Recognizing a Nonpolar Strand Edge with a Charged Rim: A Minibinder for RsmD

The target here is RsmD, the bacterial enzyme that methylates guanine 966 of 16S ribosomal RNA. The chosen site poses a mixed chemical problem. Its middle is largely nonpolar, built from strand residues such as Phe67, Thr93, Val94 and Ile95, with His65 alongside. Its rim is charged: Arg80 on one side, Lys109 and Asp141 on others. A binder must bury greasy side chains in the middle while answering the charges around it.

Target (possibly one domain of the protein): MRITGGDFKGRTLFFPKGVKERPTSDFLRQALFNLLPPVAGKNFLDLFSGSGSVGLEAASRDACHVFLMEKSRKLSGVIRKNIQALSLNQKCTVINVDVEAGLRNLAGKNYCMDIVFADPPYNRNWLNIILACLSRYRVVDKEGVIVIQHSVKENYREYLPENIYQIKQRKYGENALTFFQGEWR

The starting binder was a minibinder of 64 residues. In its modeled complex, Leu51 and Leu60 covered the nonpolar middle, Glu59 paired with the target's Arg80, Glu14 with Lys109, and Arg41 with Asp141.

Starting binder: QNRTPEQLEREYRETLRAAGLPPATEAEVRAFVARYVGDSREAFRALIRLLNQSPGIPELFLAD

Modelled complex:
């Protein structure tokens, strides 16, 4: 895995032996950042951070602050190692809890992100769970964007919460990047 | 949405702790609350600036 843009373009991220994880391809990560509004000066939330590749890409591209949420203690340790290796400690905060608890707490603190990204495990209904959580727990600025990476075969349209709506989608083989916005009272 | 003075105080103290910065004095807390009450967007930006000043890697331990 390599950073594809920004201050740390070309840097390789640490990934320990024996950890089974679907890495986001360098191509798909670059496509994501080409489709996003510019992240410079923005607050970015990575909900399923894994090794931190997407969140750290945002930091390399001069995001104001990046929140990296990861339930696994082992993967949170990997994220911290990568933050330290890149000297990105002043741009990154680690949140070592599950997604629902993390979103509930951030919403309770009135945190409003400019960009929220999620790359959850496929075929475990996470797309619909994430959308329901984001509908319930406001963590996105009214002009902010939610992006979820998911399988093209996932069914979500009939389950969309009333206050969350799709604004665009791009497909890359079996993968889709679907962009949403929301309206909170 | 606006934060109450009590919410601002809690968030300020918690953010300092998460960032590994010194605890605020009572005077500093009062000044923070007075400056940011009624302005949730600027309060949030101020809290982010504290995280950006962390000497380590800030961690938010989000308990129920």
């Amino acid at each position: 895995m390599r950073i594809t843009g920004g201050d740390f373009k070309g840097r390789t991220l640490f990934f320990p032996k024996g950890v089974k994880e679907r890495p986001t391809s360098d191509f798909l990560r670059q496509a994501l950042f080409n489709l996003l509004p510019p992240v410079a000066g923005k607050n970015f939330l990575d909900l399923f951070s894994g090794s931190g590749s997407v969140g750290l890409e945002a930091a390399s591209r001069d995001a104001c602050h990046v929140f990296l949420m990861e339930k696994s203690r082992k993967l949170s340790g990997v994220i911290r190692k990568n933050i330290q290796a890149l000297s990105l400690n002043q741009k990154c905060t680690v949140i070592n809890v599950d997604v629902e608890a993390g979103l509930r707490n951030l919403a309770g603190k009135n945190y409003c992100m400019d960009i929220v990204f999620a790359d959850p495990p496929y075929n475990r209904n996470w797309l619909n769970i994430i959308l329901a959580c984001l509908s319930r727990y406001r963590v996105v600025d009214k002009e902010g964007v939610i992006v979820i990476q998911h399988s093209v075969k996932e069914n979500y349209r009939e389950y969309l919460p009333e206050n969350i709506y799709q604004i665009k989608q791009r497909k890359y083989g079996e993968n889709a990047l679907t962009f949403f916005q929301g309206e909170w009272r | 949405q606006n934060r109450t003075p009590e919410q601002l105080e809690r968030e300020y103290r918690e953010t300092l702790r998460a960032a590994g910065l010194p605890p605020a004095t009572e005077a500093e807390v009062r000044a923070f609350v007075a400056r940011y009450v009624g302005d949730s967007r600027e309060a949030f930006r101020a809290l982010i600036r504290l995280l950006n000043q962390s000497p380590g890697i800030p961690e938010l331990f989000l308990a129920d």

All structures were computed, and each change in binding was likewise a prediction, not a measurement. Each candidate carried two mutations and was compared with the parent, the best design up to that point; a candidate replaced the parent only if it was predicted to bind better.

The first candidate combined Arg3Met and Phe44Asp. The side chain of Arg3 hydrogen-bonded to the backbone of the target's Lys109 and Asn110, while Phe44 lay against Tyr111 and Cys112. Probably, the pair left the binder binding the target much less tightly, and the parent was kept. No trustworthy placement emerged for either new residue. A likely reason is that Asp44 put a charge where an aromatic ring had met largely uncharged neighbors.

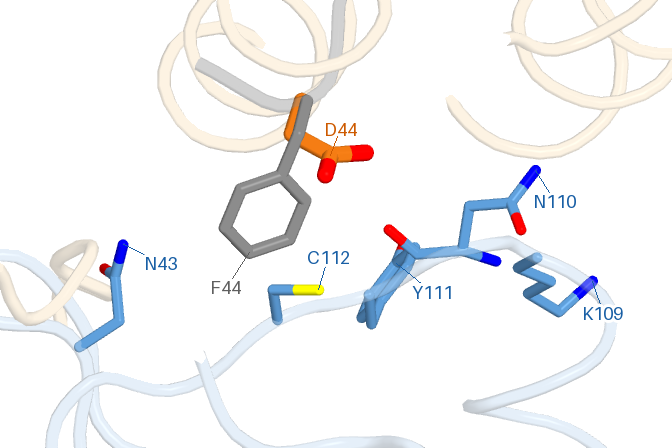
Phe44Asp laid onto the parent's pose, near Asn43, Lys109, Asn110, Tyr111 and Cys112; the old side chain is gray, the new one orange and the target's residues blue. In every panel, a dashed line is a polar contact in that particular model; some don't hold up in repeat predictions, and the text doesn't count them.

The next candidate carried Phe44Met and Leu60Met. Phe44 had the contacts just described; Leu60 touched the target's Phe67, Thr93 and Tyr111 and shared a backbone hydrogen bond with Val94. Relative to the parent, the pair was predicted to make a far poorer binder, so the parent stood. Neither methionine could be placed reliably. Both remained nonpolar, so greasiness alone was probably not enough; the loss of the ring at 44 may have mattered.

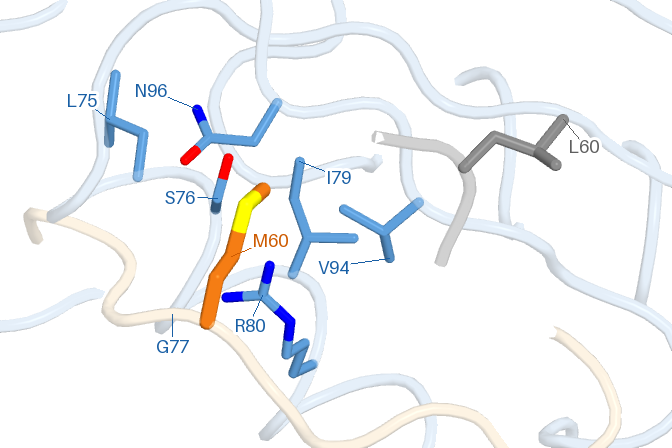
Leu60Met laid onto the parent's pose, with the target's Leu75, Ser76, Gly77, Ile79, Arg80, Val94 and Asn96.

Arg3Met returned, now with Leu51Trp. Leu51 sat on the target's His65 and Phe67. The modeled complex suggests that the pair, versus the parent, greatly loosened binding, and the parent was retained. The new contacts could not be read with confidence. Tryptophan is much bulkier than leucine, and the space at 51 was perhaps too small for it.

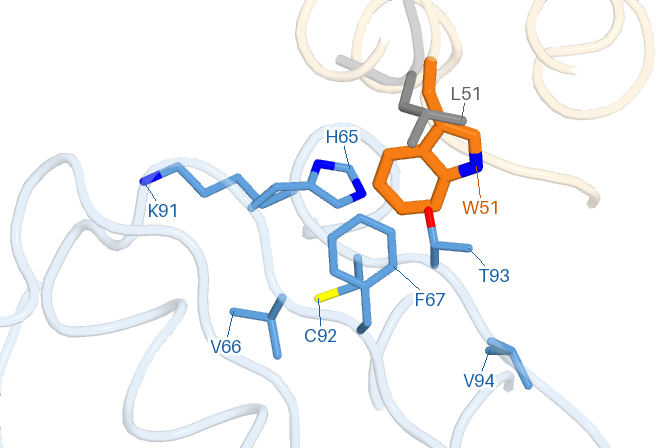
Leu51Trp laid onto the parent's pose, with the target's His65, Val66, Phe67, Lys91, Cys92, Thr93 and Val94.

Arg41Tyr and Leu60Gln came next. Arg41 formed a salt bridge with the target's Asp141, and Leu60 held its place over Phe67, Thr93 and Tyr111. Probably, these mutations left the binder binding the target much less tightly; the parent was unchanged. Neither residue settled into a dependable position. Tyr41 could not supply the lost positive charge, and Gln60 brought a polar group to a nonpolar patch; either could have contributed.

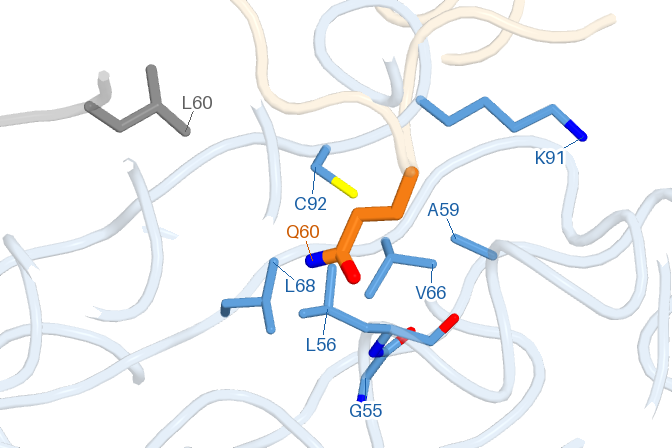
Leu60Gln laid onto the parent's pose, with the target's Gly55, Leu56, Ala59, Val66, Leu68, Lys91 and Cys92.

The following candidate had Gln1Asn and Pro58Asp. Gln1 made only marginal contact with the target's Asn110, whereas Pro58 rested on Thr93 and shared a backbone hydrogen bond with Val94. Relative to the parent, the pair was predicted to be a far poorer binder, and the parent remained. The model gave no reliable new contacts. The charge of Asp58, set among close strand contacts, is the likelier culprit.

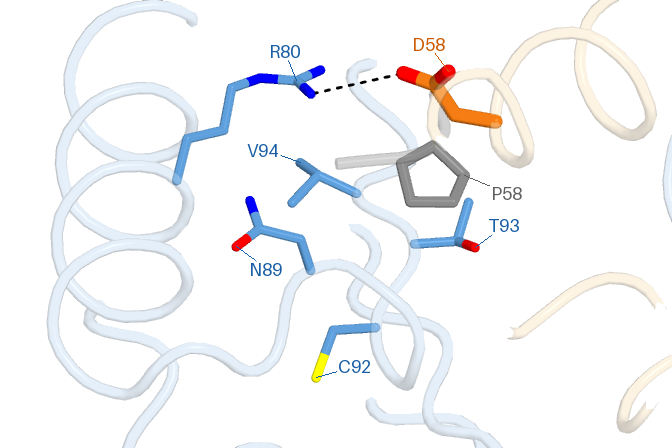
Pro58Asp beside the target's Arg80, Asn89, Cys92, Thr93 and Val94.

Asn2Ile and Ile48Val were then tried together. Asn2 had no steady contact with the target; Ile48 lay against His65 and Phe67. The modeled complex suggests that the pair, versus the parent, tightened binding, and this candidate became the new parent. Ile2 still had no steady contact, and Val48 kept His65 but lost Phe67. Contacts at these two positions therefore do not explain the gain, nor can it be assigned to either mutation.

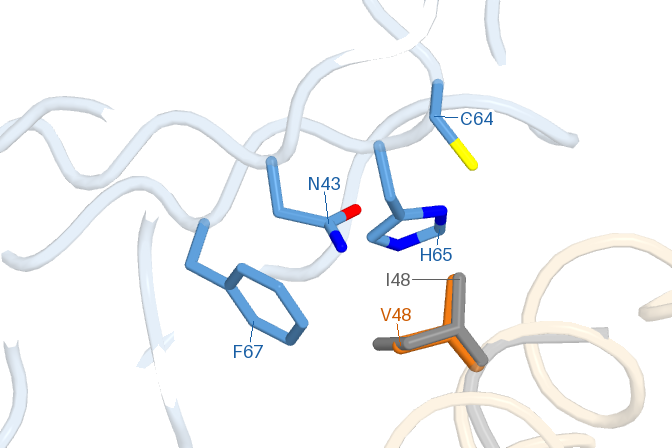
Ile48Val beside the target's Asn43, Cys64, His65 and Phe67.

On this parent came Gln1Tyr and Ile57Val. The side chain of Gln1 now hydrogen-bonded to the backbone of the target's Arg185, and Ile57 nestled against Arg80, Ile83, Gln84 and Asn89. Probably, the two mutations left the binder binding the target much less tightly, so they were dropped. Neither new side chain had a credible placement. Valine is smaller than isoleucine and may have filled the contact less well.

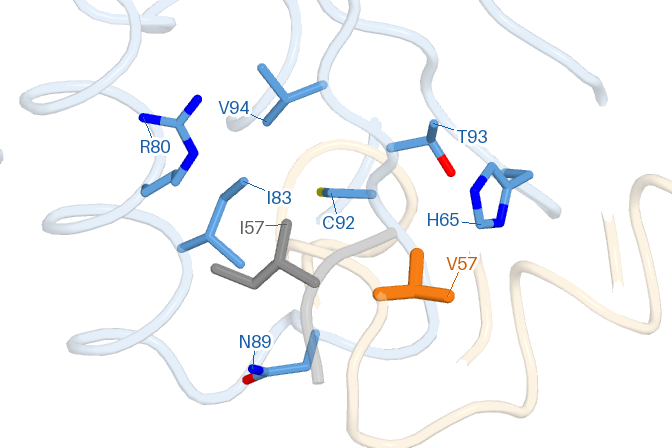
Ile57Val laid onto the parent's pose, with the target's His65, Arg80, Ile83, Asn89, Cys92, Thr93 and Val94.

Thr15Lys and Asn52Gln followed. Thr15 only grazed the target's Tyr111, while Asn52 hydrogen-bonded to His65. Relative to the parent, this candidate was predicted to be a much poorer binder, and the parent stayed in place. The new contacts were too uncertain to interpret. Glutamine keeps the amide but is longer, which may have disturbed the hydrogen bond.

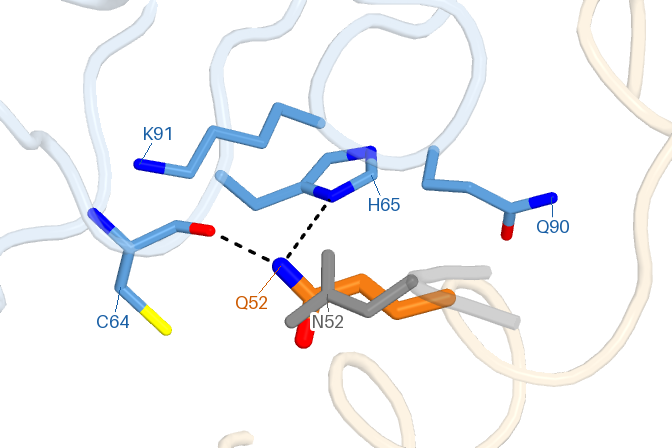
Asn52Gln beside the target's Cys64, His65, Gln90 and Lys91.

Next were Ile57Leu and Pro58Arg, neighbors in the binder's loop. Ile57 touched the target's Arg80, Ile83, Gln84 and Asn89; Pro58 covered Thr93 and hydrogen-bonded through its backbone with Val94. The modeled complex suggests that the pair, versus the parent, greatly loosened binding; the parent was kept. No firm placement was found for either. Leucine has the size of isoleucine but a different shape, and Arg58 was both large and charged, so the fault cannot be divided between them.

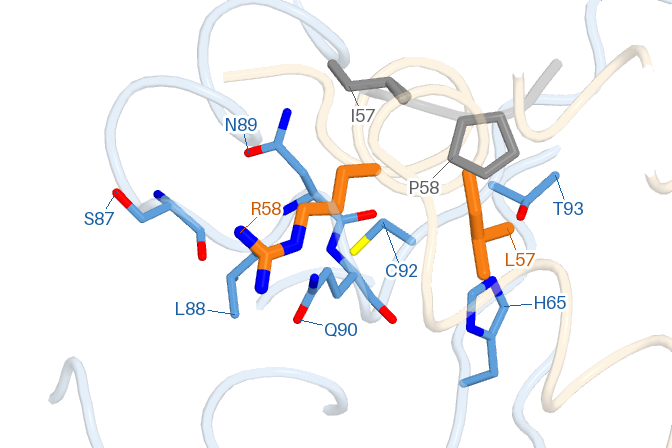
Ile57Leu and Pro58Arg laid onto the parent's pose, with the target's His65, Ser87, Leu88, Asn89, Gln90, Cys92 and Thr93.

Glu11Arg was paired with Glu59Asp. Glu11 lay along the target's Lys109, and Glu59 formed a salt bridge with Arg80. Probably, the pair left the binder binding the target much less tightly, and neither mutation was carried forward. The new interactions could not be established. Arg11 would have faced Lys109 with a like charge, and Asp59, though still negative, was shorter.

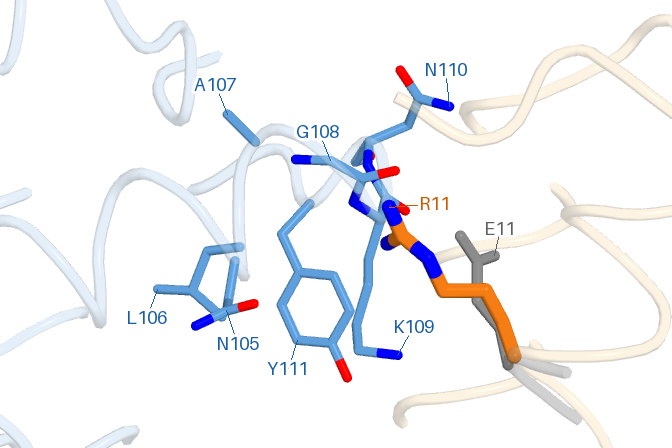
Glu11Arg laid onto the parent's pose, with the target's Asn105, Leu106, Ala107, Gly108, Lys109, Asn110 and Tyr111.

Arg3Met appeared again, this time with Leu62Phe. Arg3 hydrogen-bonded to the backbone of the target's Lys109 and touched Asn110; Leu62 had no steady contact. Relative to the parent, the pair was predicted to make a better binder, and it became the new parent. Met3 kept Asn110, while Phe62 reached Ile95, Val97, Gly102, Asn105, Leu106 and Lys109. Elsewhere, Glu11 gained a salt bridge with Lys109, though Leu60 lost Phe67 and the binder's Phe61 lost Ile95 and Asn105. The broad new contact of an aromatic ring is the likeliest source of the gain, but the mutations were not separated.

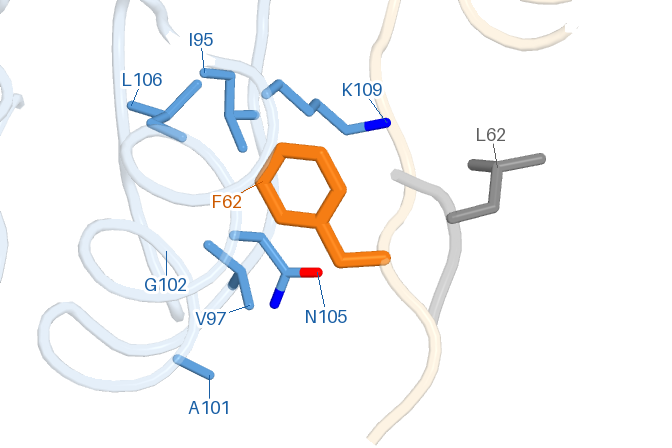
Leu62Phe, with the old binder laid onto the new pose, near the target's Ile95, Val97, Ala101, Gly102, Asn105, Leu106 and Lys109.

Arg41Leu and Glu59Gln were tested on that parent. Arg41 now touched the target's Cys112 and sat near the like charge of Arg138; Glu59 still paired with Arg80. The modeled complex suggests that the pair, versus the parent, greatly loosened binding, and the parent held. Neither replacement was confidently placed. Gln59 is about as long as glutamate but uncharged, so losing the attraction to Arg80 is a plausible cause.

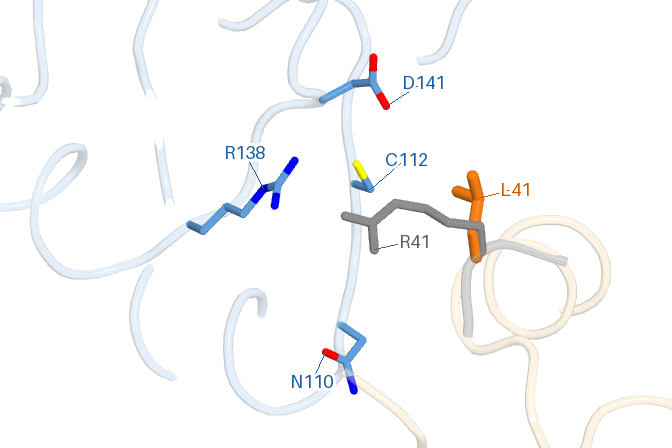
Arg41Leu laid onto the parent's pose, with the target's Asn110, Cys112, Arg138 and Asp141.

Leu51Phe and Gln53Asn came together. Leu51 covered the target's His65 and Phe67, and Gln53 made slight contact with Gln90. Probably, the pair left the binder binding the target much less tightly; the parent was not replaced. The model offered no dependable contacts for either. As with tryptophan earlier, a larger aromatic side chain may not have fitted at 51.

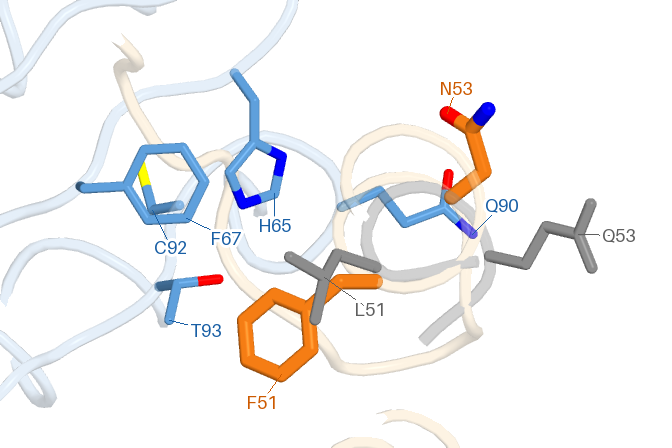
Leu51Phe and Gln53Asn laid onto the parent's pose, with the target's His65, Phe67, Gln90, Cys92 and Thr93.

Glu11Arg and Ile57Leu, each seen before with another partner, were now combined. Glu11 held its salt bridge with the target's Lys109, and Ile57 touched Arg80, Ile83 and Asn89. Relative to the parent, the candidate was predicted to be a far poorer binder and was set aside. Its new contacts remained unresolved. Replacing an attraction to Lys109 with a repulsion probably contributed.

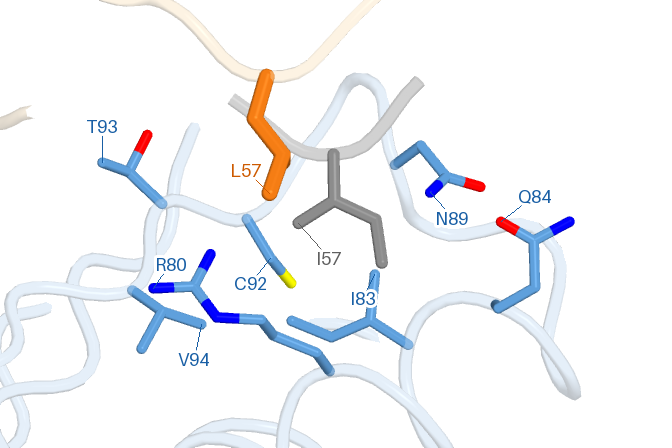
Ile57Leu beside the target's Arg80, Ile83, Gln84, Asn89, Cys92, Thr93 and Val94.

The next pair was Glu14Ile and Ser54Ala. Glu14 formed a salt bridge with the target's Lys109; Ser54 hydrogen-bonded to Asn89 through its own backbone. The modeled complex suggests that the pair, versus the parent, greatly loosened binding, and the parent was kept. Neither position could be read in the new model. Ile14 could not replace the lost negative charge, which is the plainer explanation, since alanine also has a backbone.

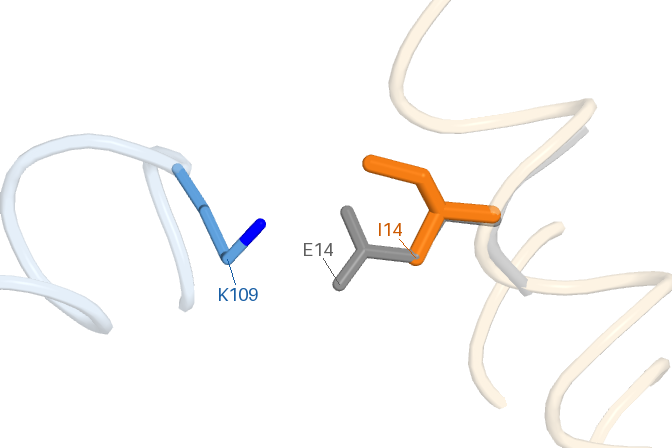
Glu14Ile laid onto the parent's pose, with the target's Lys109.

Val37Glu and Pro58Ala were then introduced. Val37 had no steady contact; Pro58 rested on the target's Thr93 and shared its backbone hydrogen bond with Val94. Probably, the pair left the binder binding the target more tightly, and the candidate became the parent. Glu37 still had no steady contact, and Ala58 kept both of proline's interactions. Leu60 regained Phe67, while Arg41 lost Cys112. Small, uncharged Ala58 evidently suited the model, but the contacts do not show which mutation brought the improvement.

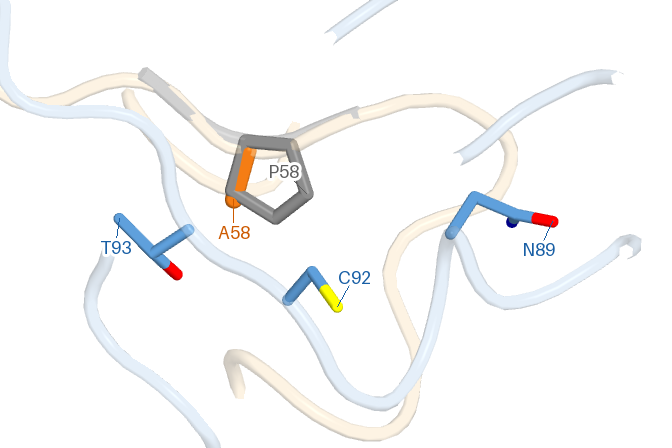
Pro58Ala beside the target's Asn89, Cys92 and Thr93.

That candidate was the best design overall, predicted to bind far better than the starting binder. It carried Asn2Ile, Arg3Met, Val37Glu, Ile48Val, Pro58Ala and Leu62Phe.

Final binder: QIMTPEQLEREYRETLRAAGLPPATEAEVRAFVARYEGDSREAFRALVRLLNQSPGIAELFFAD

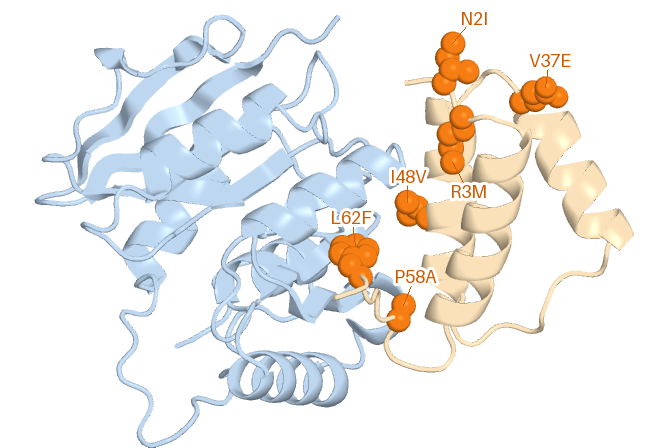
The whole final complex, with the target pale blue, the binder pale orange and the side chains that differ from the start shown as orange spheres.

What, then, does this target want from a binder? The predictions favor a nonpolar core: leucine at 51 and 60, isoleucine at 57 and phenylalanine at 44. Every substitution tried at these positions appeared in a losing candidate, even conservative ones, though always with a partner that may share the blame. Phenylalanine at 62 is favored for its wide reach over the target's Ile95, Val97 and Leu106.

Around that core, charges should complement the target's: glutamate at 11 and 14 toward Lys109, glutamate at 59 toward Arg80, and arginine at 41, which faces Asp141 in the final model. At 59, both length and charge seem to matter, since neither aspartate nor glutamine served. Asparagine at 52 is best left to hydrogen-bond with His65.

Position 58 favors something small and uncharged, as proline and alanine were accepted while aspartate and arginine appeared only in losing pairs. Position 48 tolerates valine. Position 3 is less certain: methionine lost in two pairs and gained in a third, so its effect remains unresolved. The things to avoid are positive charge facing Lys109, polar or charged groups over the nonpolar strands, and bulky rings at 51.